The target was the lipoprotein LppE from Mycobacterium.

Target sequence: MEARTIKVLINGSDTGHHLVDCTQVRWLWTLKTLKDDPGITAQLETGGDVVAKLVQINNLGGFTGTFGQDVTGAAQASLRNGTFTIVGTAVGWYDDKPGERSSARFEIITAC

Starting nanobody (VHH), numbered sequentially along the chain: EVQLVESGGGLVQAGGSLRLSCVASGIDLELAVVAWYRQPPGNERDWVATIGIGTTAIADSVKGRFTVSRDNAKNTLYLQMNSLEPEDTATYYCWDYIFEIWGQGTLVTVSS

Modelled complex:
Amino acid sequence: MEARTIKVLINGSDTGHHLVDCTQVRWLWTLKTLKDDPGITAQLETGGDVVAKLVQINNLGGFTGTFGQDVTGAAQASLRNGTFTIVGTAVGWYDDKPGERSSARFEIITAC
Amino acid sequence: EVQLVESGGGLVQAGGSLRLSCVASGIDLELAVVAWYRQPPGNERDWVATIGIGTTAIADSVKGRFTVSRDNAKNTLYLQMNSLEPEDTATYYCWDYIFEIWGQGTLVTVSS
Repeated sequence: MEARTIKVLINGSDTGHHLVDCTQVRWLWTLKTLKDDPGITAQLETGGDVVAKLVQINNLGGFTGTFGQDVTGAAQASLRNGTFTIVGTAVGWYDDKPGERSSARFEIITAC
Repeated sequence: EVQLVESGGGLVQAGGSLRLSCVASGIDLELAVVAWYRQPPGNERDWVATIGIGTTAIADSVKGRFTVSRDNAKNTLYLQMNSLEPEDTATYYCWDYIFEIWGQGTLVTVSS
């Protein structure tokens, strides 16, 4: 994984090259693309098991939506050899049907 | 308990402006995907606009006249309606994609 990059797949399709800003406050990590739109923000905790807390997707793969732990969607996270992986589903809309509630699968991979 | 409460409706002359509010309870707006719909008298609900975290979508019929915004500190979503026409007369609802709940609606009447 190239440094300071983040790979984001929406429904299995690569959304292109993204630069990432990773920050950590105690056990909470925030992984954020340098651009907000299109872009993502992800949060996860590392104080015990690696747990996905939040994924916000803005206009990637034509999709805008959110995963929130215990609120909407589902996700699993891991940290292996310095690489974060978050896989799950988010709820939102697609550009061609913005009035229709939809979901998307996402994969987020970064070594920060 | 999750709740959406619309307000700001009323009687306005054609060409006027009105701002509707949707106050969310039990929902963290940083996770919210919320749509505005309207139901003209005797008709079905029509999609008006959707607001996510960093991206919005507006129906073609109101593009350029209506805008959406949020104030996370007040946990409130807004629909700004300008250049109102009699055909905009409807009960306006907000709808949350996460919990799939509707507000009670607020009536907007535009007189010619």

All structures and changes in binding were computational predictions, and none was measured in the lab.

The first step, I53L, ranked worse than the starting design, which stayed the current lead. Ile53 in CDR2 had rested against the target's Gln56, and with leucine the nanobody could not be placed reliably. The two side chains are the same size, so the position of the branch may have mattered.

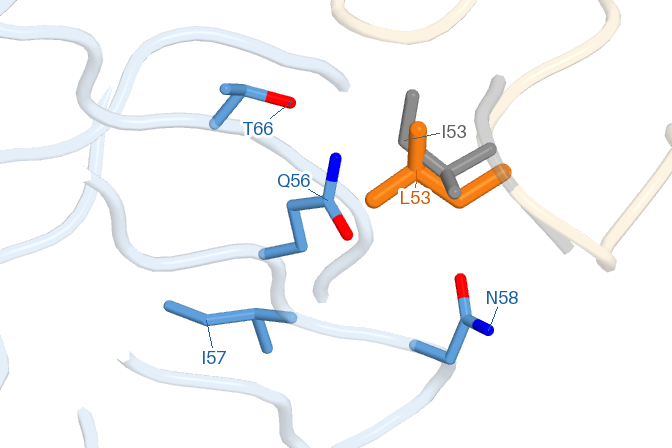
I53L near target Gln56 and Asn58, with the old side chain in gray, the new one in orange and target residues in blue. Here and below, any dashes link polar atoms that lie close in one sampled model; only those that persist from model to model count as bonds in the text.

G54V brought a large predicted gain and became the current lead. Gly54 in CDR2 had offered only a backbone hydrogen bond to the target's Asn58. Valine replaced that bond with packing against Asn58 and the loop residues Asp36 and Asp37, while binder Leu31 gained a backbone hydrogen bond to target Thr66. The added side chain probably filled space that glycine had left empty.

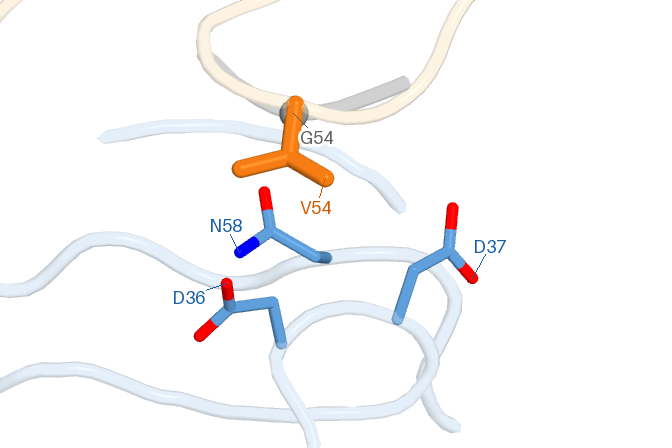
G54V beside target Asp36, Asp37 and Asn58.

Y97K ranked far worse and was dropped. Tyr97 in CDR3 had lain against the target's Gly92, Glu100 and Arg101, hydrogen bonding to the Pro98 backbone and, through its own backbone, to Arg101. The lysine variant had no dependable binding mode, perhaps because it brought a positive charge close to that arginine.

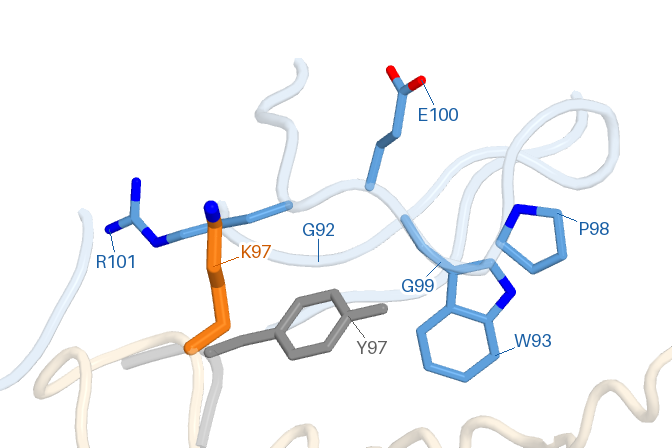
Y97K laid onto the earlier design's pose, with target Gly92, Pro98, Glu100 and Arg101.

A large predicted loss followed from G52M. Gly52 in CDR2 had only grazed the target's Trp93, and methionine left the arrangement of the complex uncertain. There may have been no room for a long side chain between this loop and the target.

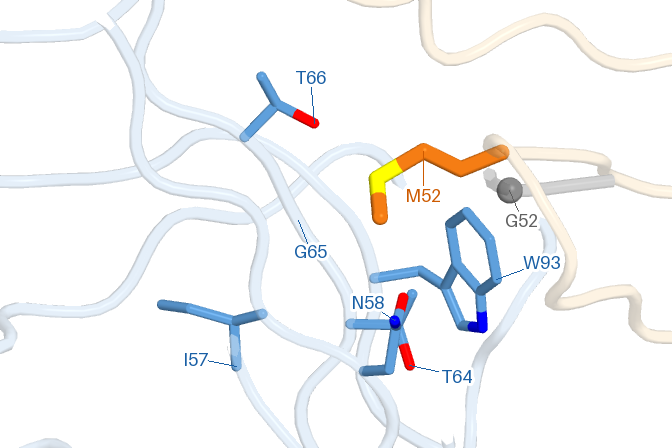
G52M among target Asn58, Thr64, Thr66 and Trp93.

V33P left the ranking about level and was not kept. Proline at this CDR1 position leaned on the target's Trp93, as valine had. Binder Tyr97 picked up a contact with Trp93 too, while binder Leu31 lost its packing against target Leu54, Gly68 and Val71. Either compact, nonpolar side chain seemed to suit the tryptophan ring.

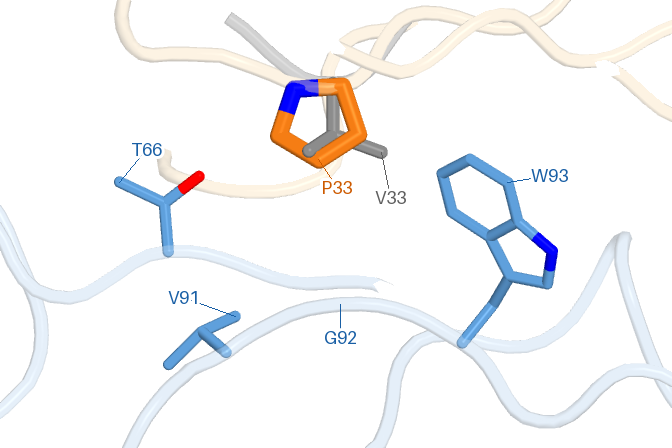
V33P next to target Gly92 and Trp93.

With I98E, the design ranked far worse. Ile98 in CDR3 had sat against the target's Thr72, whereas the glutamate variant could not be docked with confidence. A carboxylate is costly to take out of water, which plausibly made it a poor substitute in a packing contact.

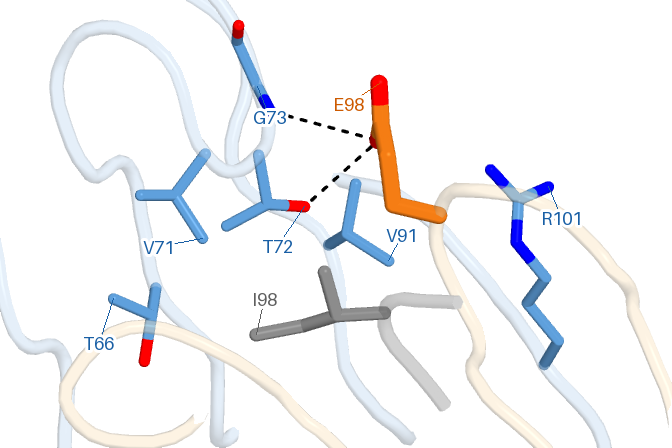
I98E near target Val71, Thr72 and Val91.

G52A produced a large predicted loss. Alanine did pack against the target's Trp93, which glycine had scarcely reached, and binder Thr55 gained a hydrogen bond to target Asn58. In CDR1, however, Glu30 and Leu31 lost their backbone hydrogen bonds to target Gln56 and Thr66, and Leu31 came away from target Leu54. Even one methyl group appeared to shift the nanobody, buying a local contact at the expense of a neighboring loop.

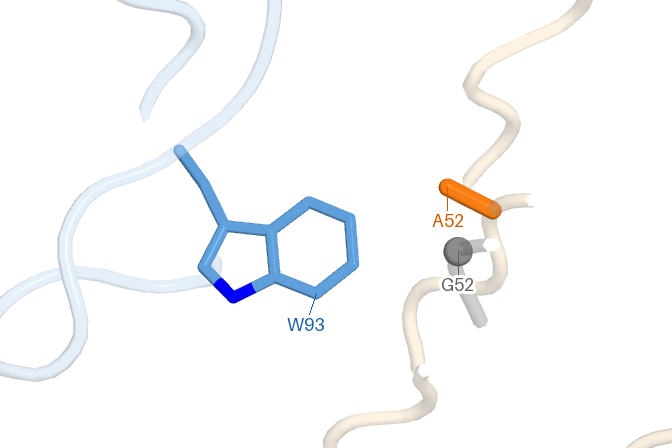
G52A beside target Trp93.

I98Q ranked far worse than the current lead. Where isoleucine had met the target's Thr72, glutamine gave no trustworthy model of the complex. Since glutamine is neutral, charge alone was unlikely to explain the earlier glutamate result. Polarity, or the loss of a branched shape, fitted both.

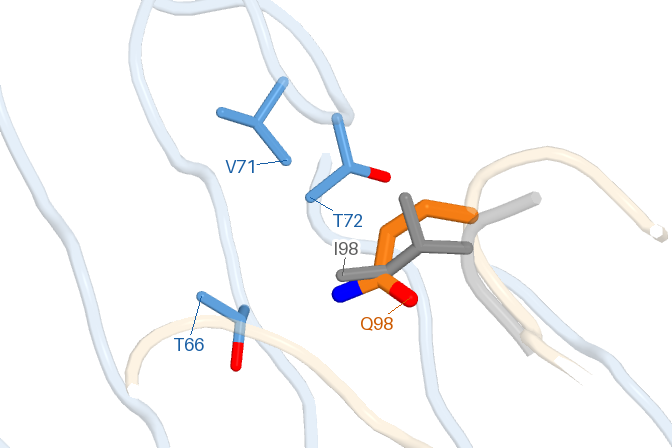
I98Q with target Thr66, Val71 and Thr72.

The next step, Y97R, was a large predicted loss. Tyrosine's contacts along the target loop from Gly92 to Arg101 gave way to an unresolved binding mode. Arginine thus behaved like lysine, strengthening the inference that a positive side chain was unwelcome beside the target's Arg101.

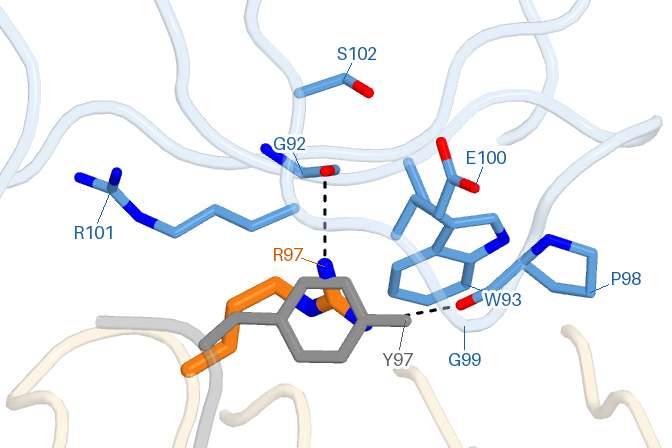
Y97R near target Gly92, Trp93, Glu100 and Arg101.

W95N made little difference to the ranking, and the current lead kept its tryptophan. Trp95 in CDR3 had packed against the target's Arg101, while asparagine held no consistent contact. Binder Tyr97 gained a hydrogen bond to the target's Gly99 backbone, and binder Leu31 lost its contacts with target Leu54 and Thr66. The large ring looked dispensable in this background.

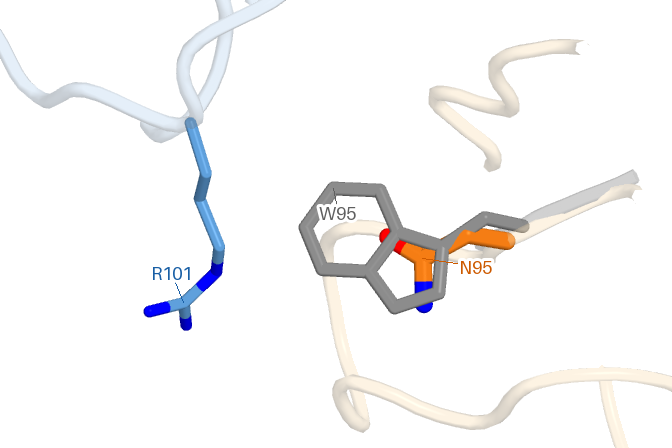
W95N beside target Arg101.

L31A ranked far worse. Leu31 in CDR1 had covered the target's Leu54, Gly68 and Val71 and made a backbone hydrogen bond to Thr66. With alanine, no convincing placement emerged. A methyl group was presumably too short to span this nonpolar patch.

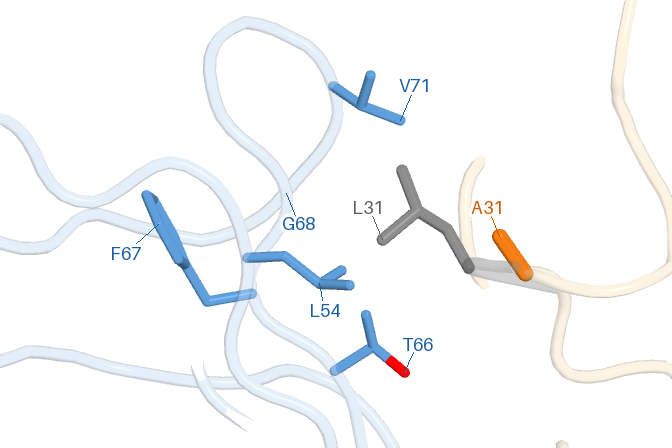
L31A among target Leu54, Thr66, Gly68 and Val71.

I98V was roughly neutral and was not carried forward. Valine preserved isoleucine's contact with the target's Thr72. Set against glutamate and glutamine, this suggested that the position could spare a carbon as long as the side chain stayed branched and hydrophobic.

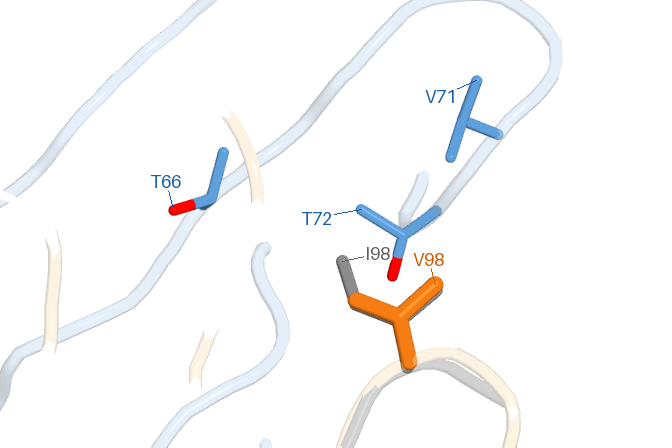
I98V near target Val71 and Thr72.

E30T gave a predicted gain and joined G54V in the current lead. This CDR1 position kept its backbone hydrogen bond to the target's Gln56, and its neighbor Leu31 added packing against target Thr66. Threonine made no new contact itself, so the shorter, uncharged side chain may have helped by changing how the loop sat.

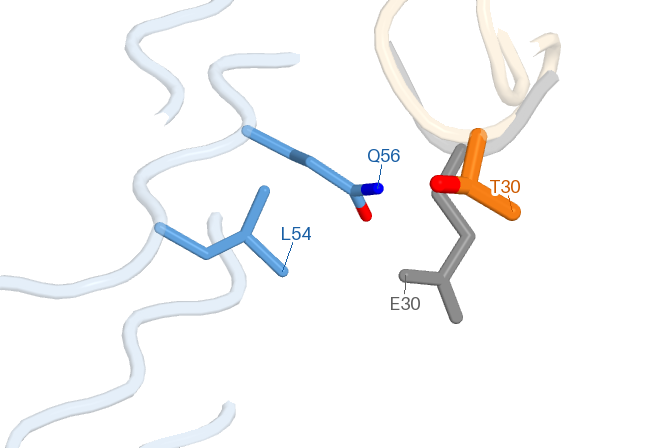
E30T with target Leu54 and Gln56.

I98R resulted in a large predicted loss. In the current lead, Ile98 touched both Val71 and Thr72 of the target, but with arginine the nanobody's position was in doubt. Negative, neutral and positive polar side chains had now all fared badly here, consistent with a need for nonpolar packing.

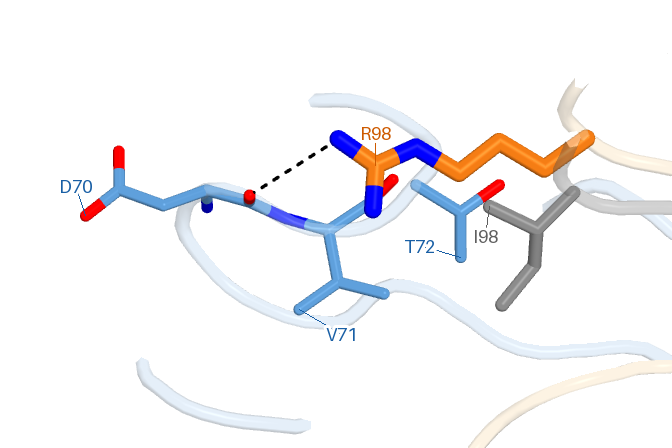
I98R beside target Asp70, Val71 and Thr72.

Y97M ranked better and was taken into the current lead. Methionine kept the packing against target Gly92 and Arg101 and the backbone hydrogen bond to Arg101. It added Trp93, while giving up Glu100 and the bond to Pro98. Binder Ile98 traded target Val71 for Val91, and binder Leu31 and Trp95 lost their packing against target Thr66 and Arg101, respectively. The aromatic ring was evidently optional, and a flexible chain without the charge of lysine or arginine may have fitted better against Trp93.

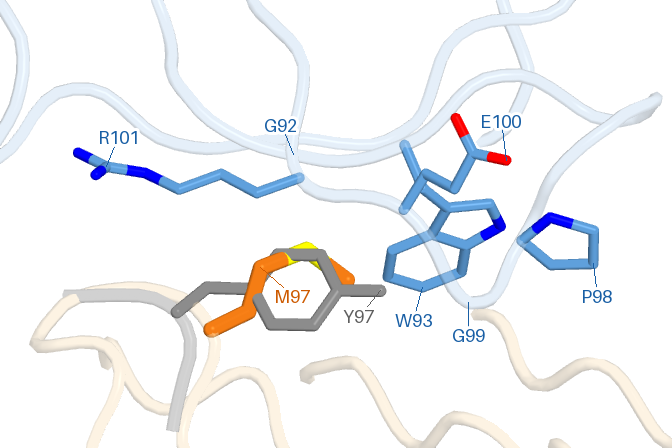
Y97M among target Gly92, Trp93, Pro98 and Arg101.

Introducing G52V caused a large predicted loss. Glycine's glancing contact with the target's Trp93 was replaced by a complex too uncertain to interpret. Together with methionine and alanine, valine pointed to a site too tight for a side chain, or to a backbone shape that glycine adopts most easily.

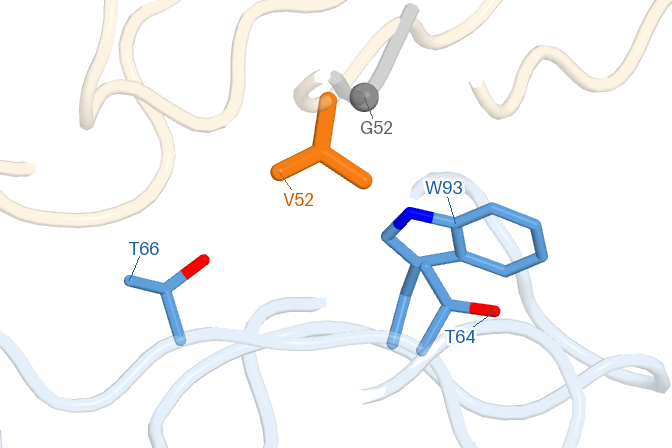
G52V near target Thr64, Thr66 and Trp93.

W95Q ranked far worse. By now Trp95 only brushed the target's Gly99 and Arg101, and glutamine made no lasting contact. Binder Met97, however, lost its packing against target Gly92 and Trp93 and its backbone hydrogen bond to Arg101. Tryptophan may have been supporting CDR3 once methionine occupied position 97. The tolerated W95N had been tried alongside Tyr97, so the effects of side chain and background could not be separated.

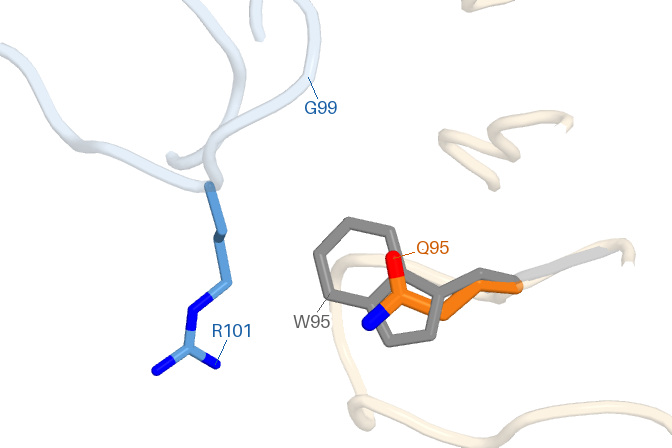
W95Q with target Gly99 and Arg101.

A57H came out as a large predicted loss. Ala57 in CDR2 had touched only the target's Pro98. Histidine kept that contact, reached target Trp93 and Asp95, and hydrogen bonded to Asp95, while binder Thr55 lost its packing against target Thr64. The contacts, richer on the whole, did not readily explain so large a drop.

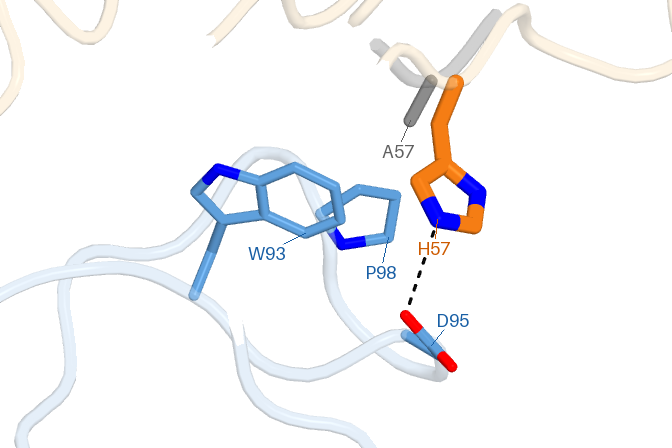
A57H beside target Trp93, Asp95 and Pro98.

L29S yielded a predicted gain and became the current lead. Neither leucine nor serine at this CDR1 position was in sustained contact with the target, although Phe99 in CDR3 newly packed against target Val71. The effect was probably indirect, and the contacts left its mechanism unclear.

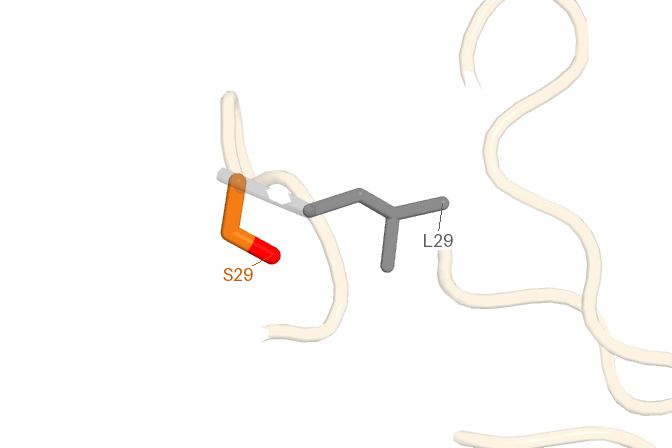
L29S, with the old binder laid onto the new pose and no target residue close enough to be drawn.

The best design overall was L29S+E30T+G54V+Y97M, which ranked far better than the start and had a confidently predicted interface.

Final sequence: EVQLVESGGGLVQAGGSLRLSCVASGIDSTLAVVAWYRQPPGNERDWVATIGIVTTAIADSVKGRFTVSRDNAKNTLYLQMNSLEPEDTATYYCWDMIFEIWGQGTLVTVSS

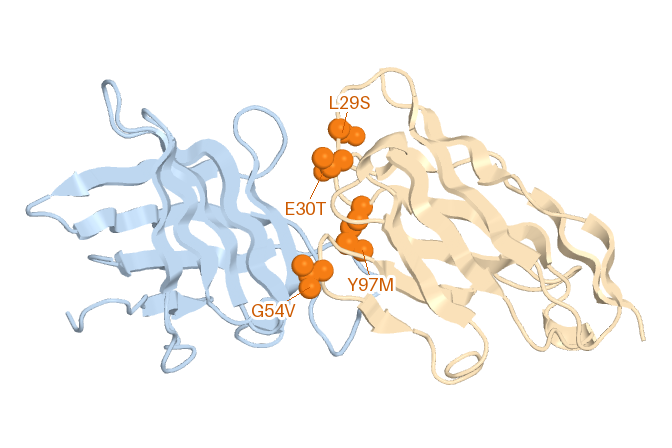
The whole final complex, with the target in pale blue, the binder in pale orange and the side chains that differ from the start as orange spheres.

The predictions favored a binder that covered the target loop from Gly92 to Arg101 with mostly uncharged side chains. Binder Val33, Thr50, Thr55 and Met97 gathered around target Trp93, binder Trp47 and Ala57 met target Pro98, and binder Tyr37 and Thr50 hydrogen bonded to the loop's backbone. In CDR3, position 97 did best with methionine beside target Arg101, and position 98 with branched, hydrophobic isoleucine or valine against target Thr72. In CDR2, the preferred residues were glycine at 52, isoleucine at 53 against target Gln56, and valine at 54 against target Asp36 and Asn58. Small polar residues were favored at CDR1 positions 29 and 30, though neither was among the final contacts.

The predictions argued against positive charge at binder position 97, polar or charged residues at 98, any of the side chains tried at 52, leucine at 53 and histidine at 57. They also counseled care with binder Leu31 and Trp95: neither held a steady contact in the final model, yet alanine at 31 and glutamine at 95 had each brought a large predicted loss.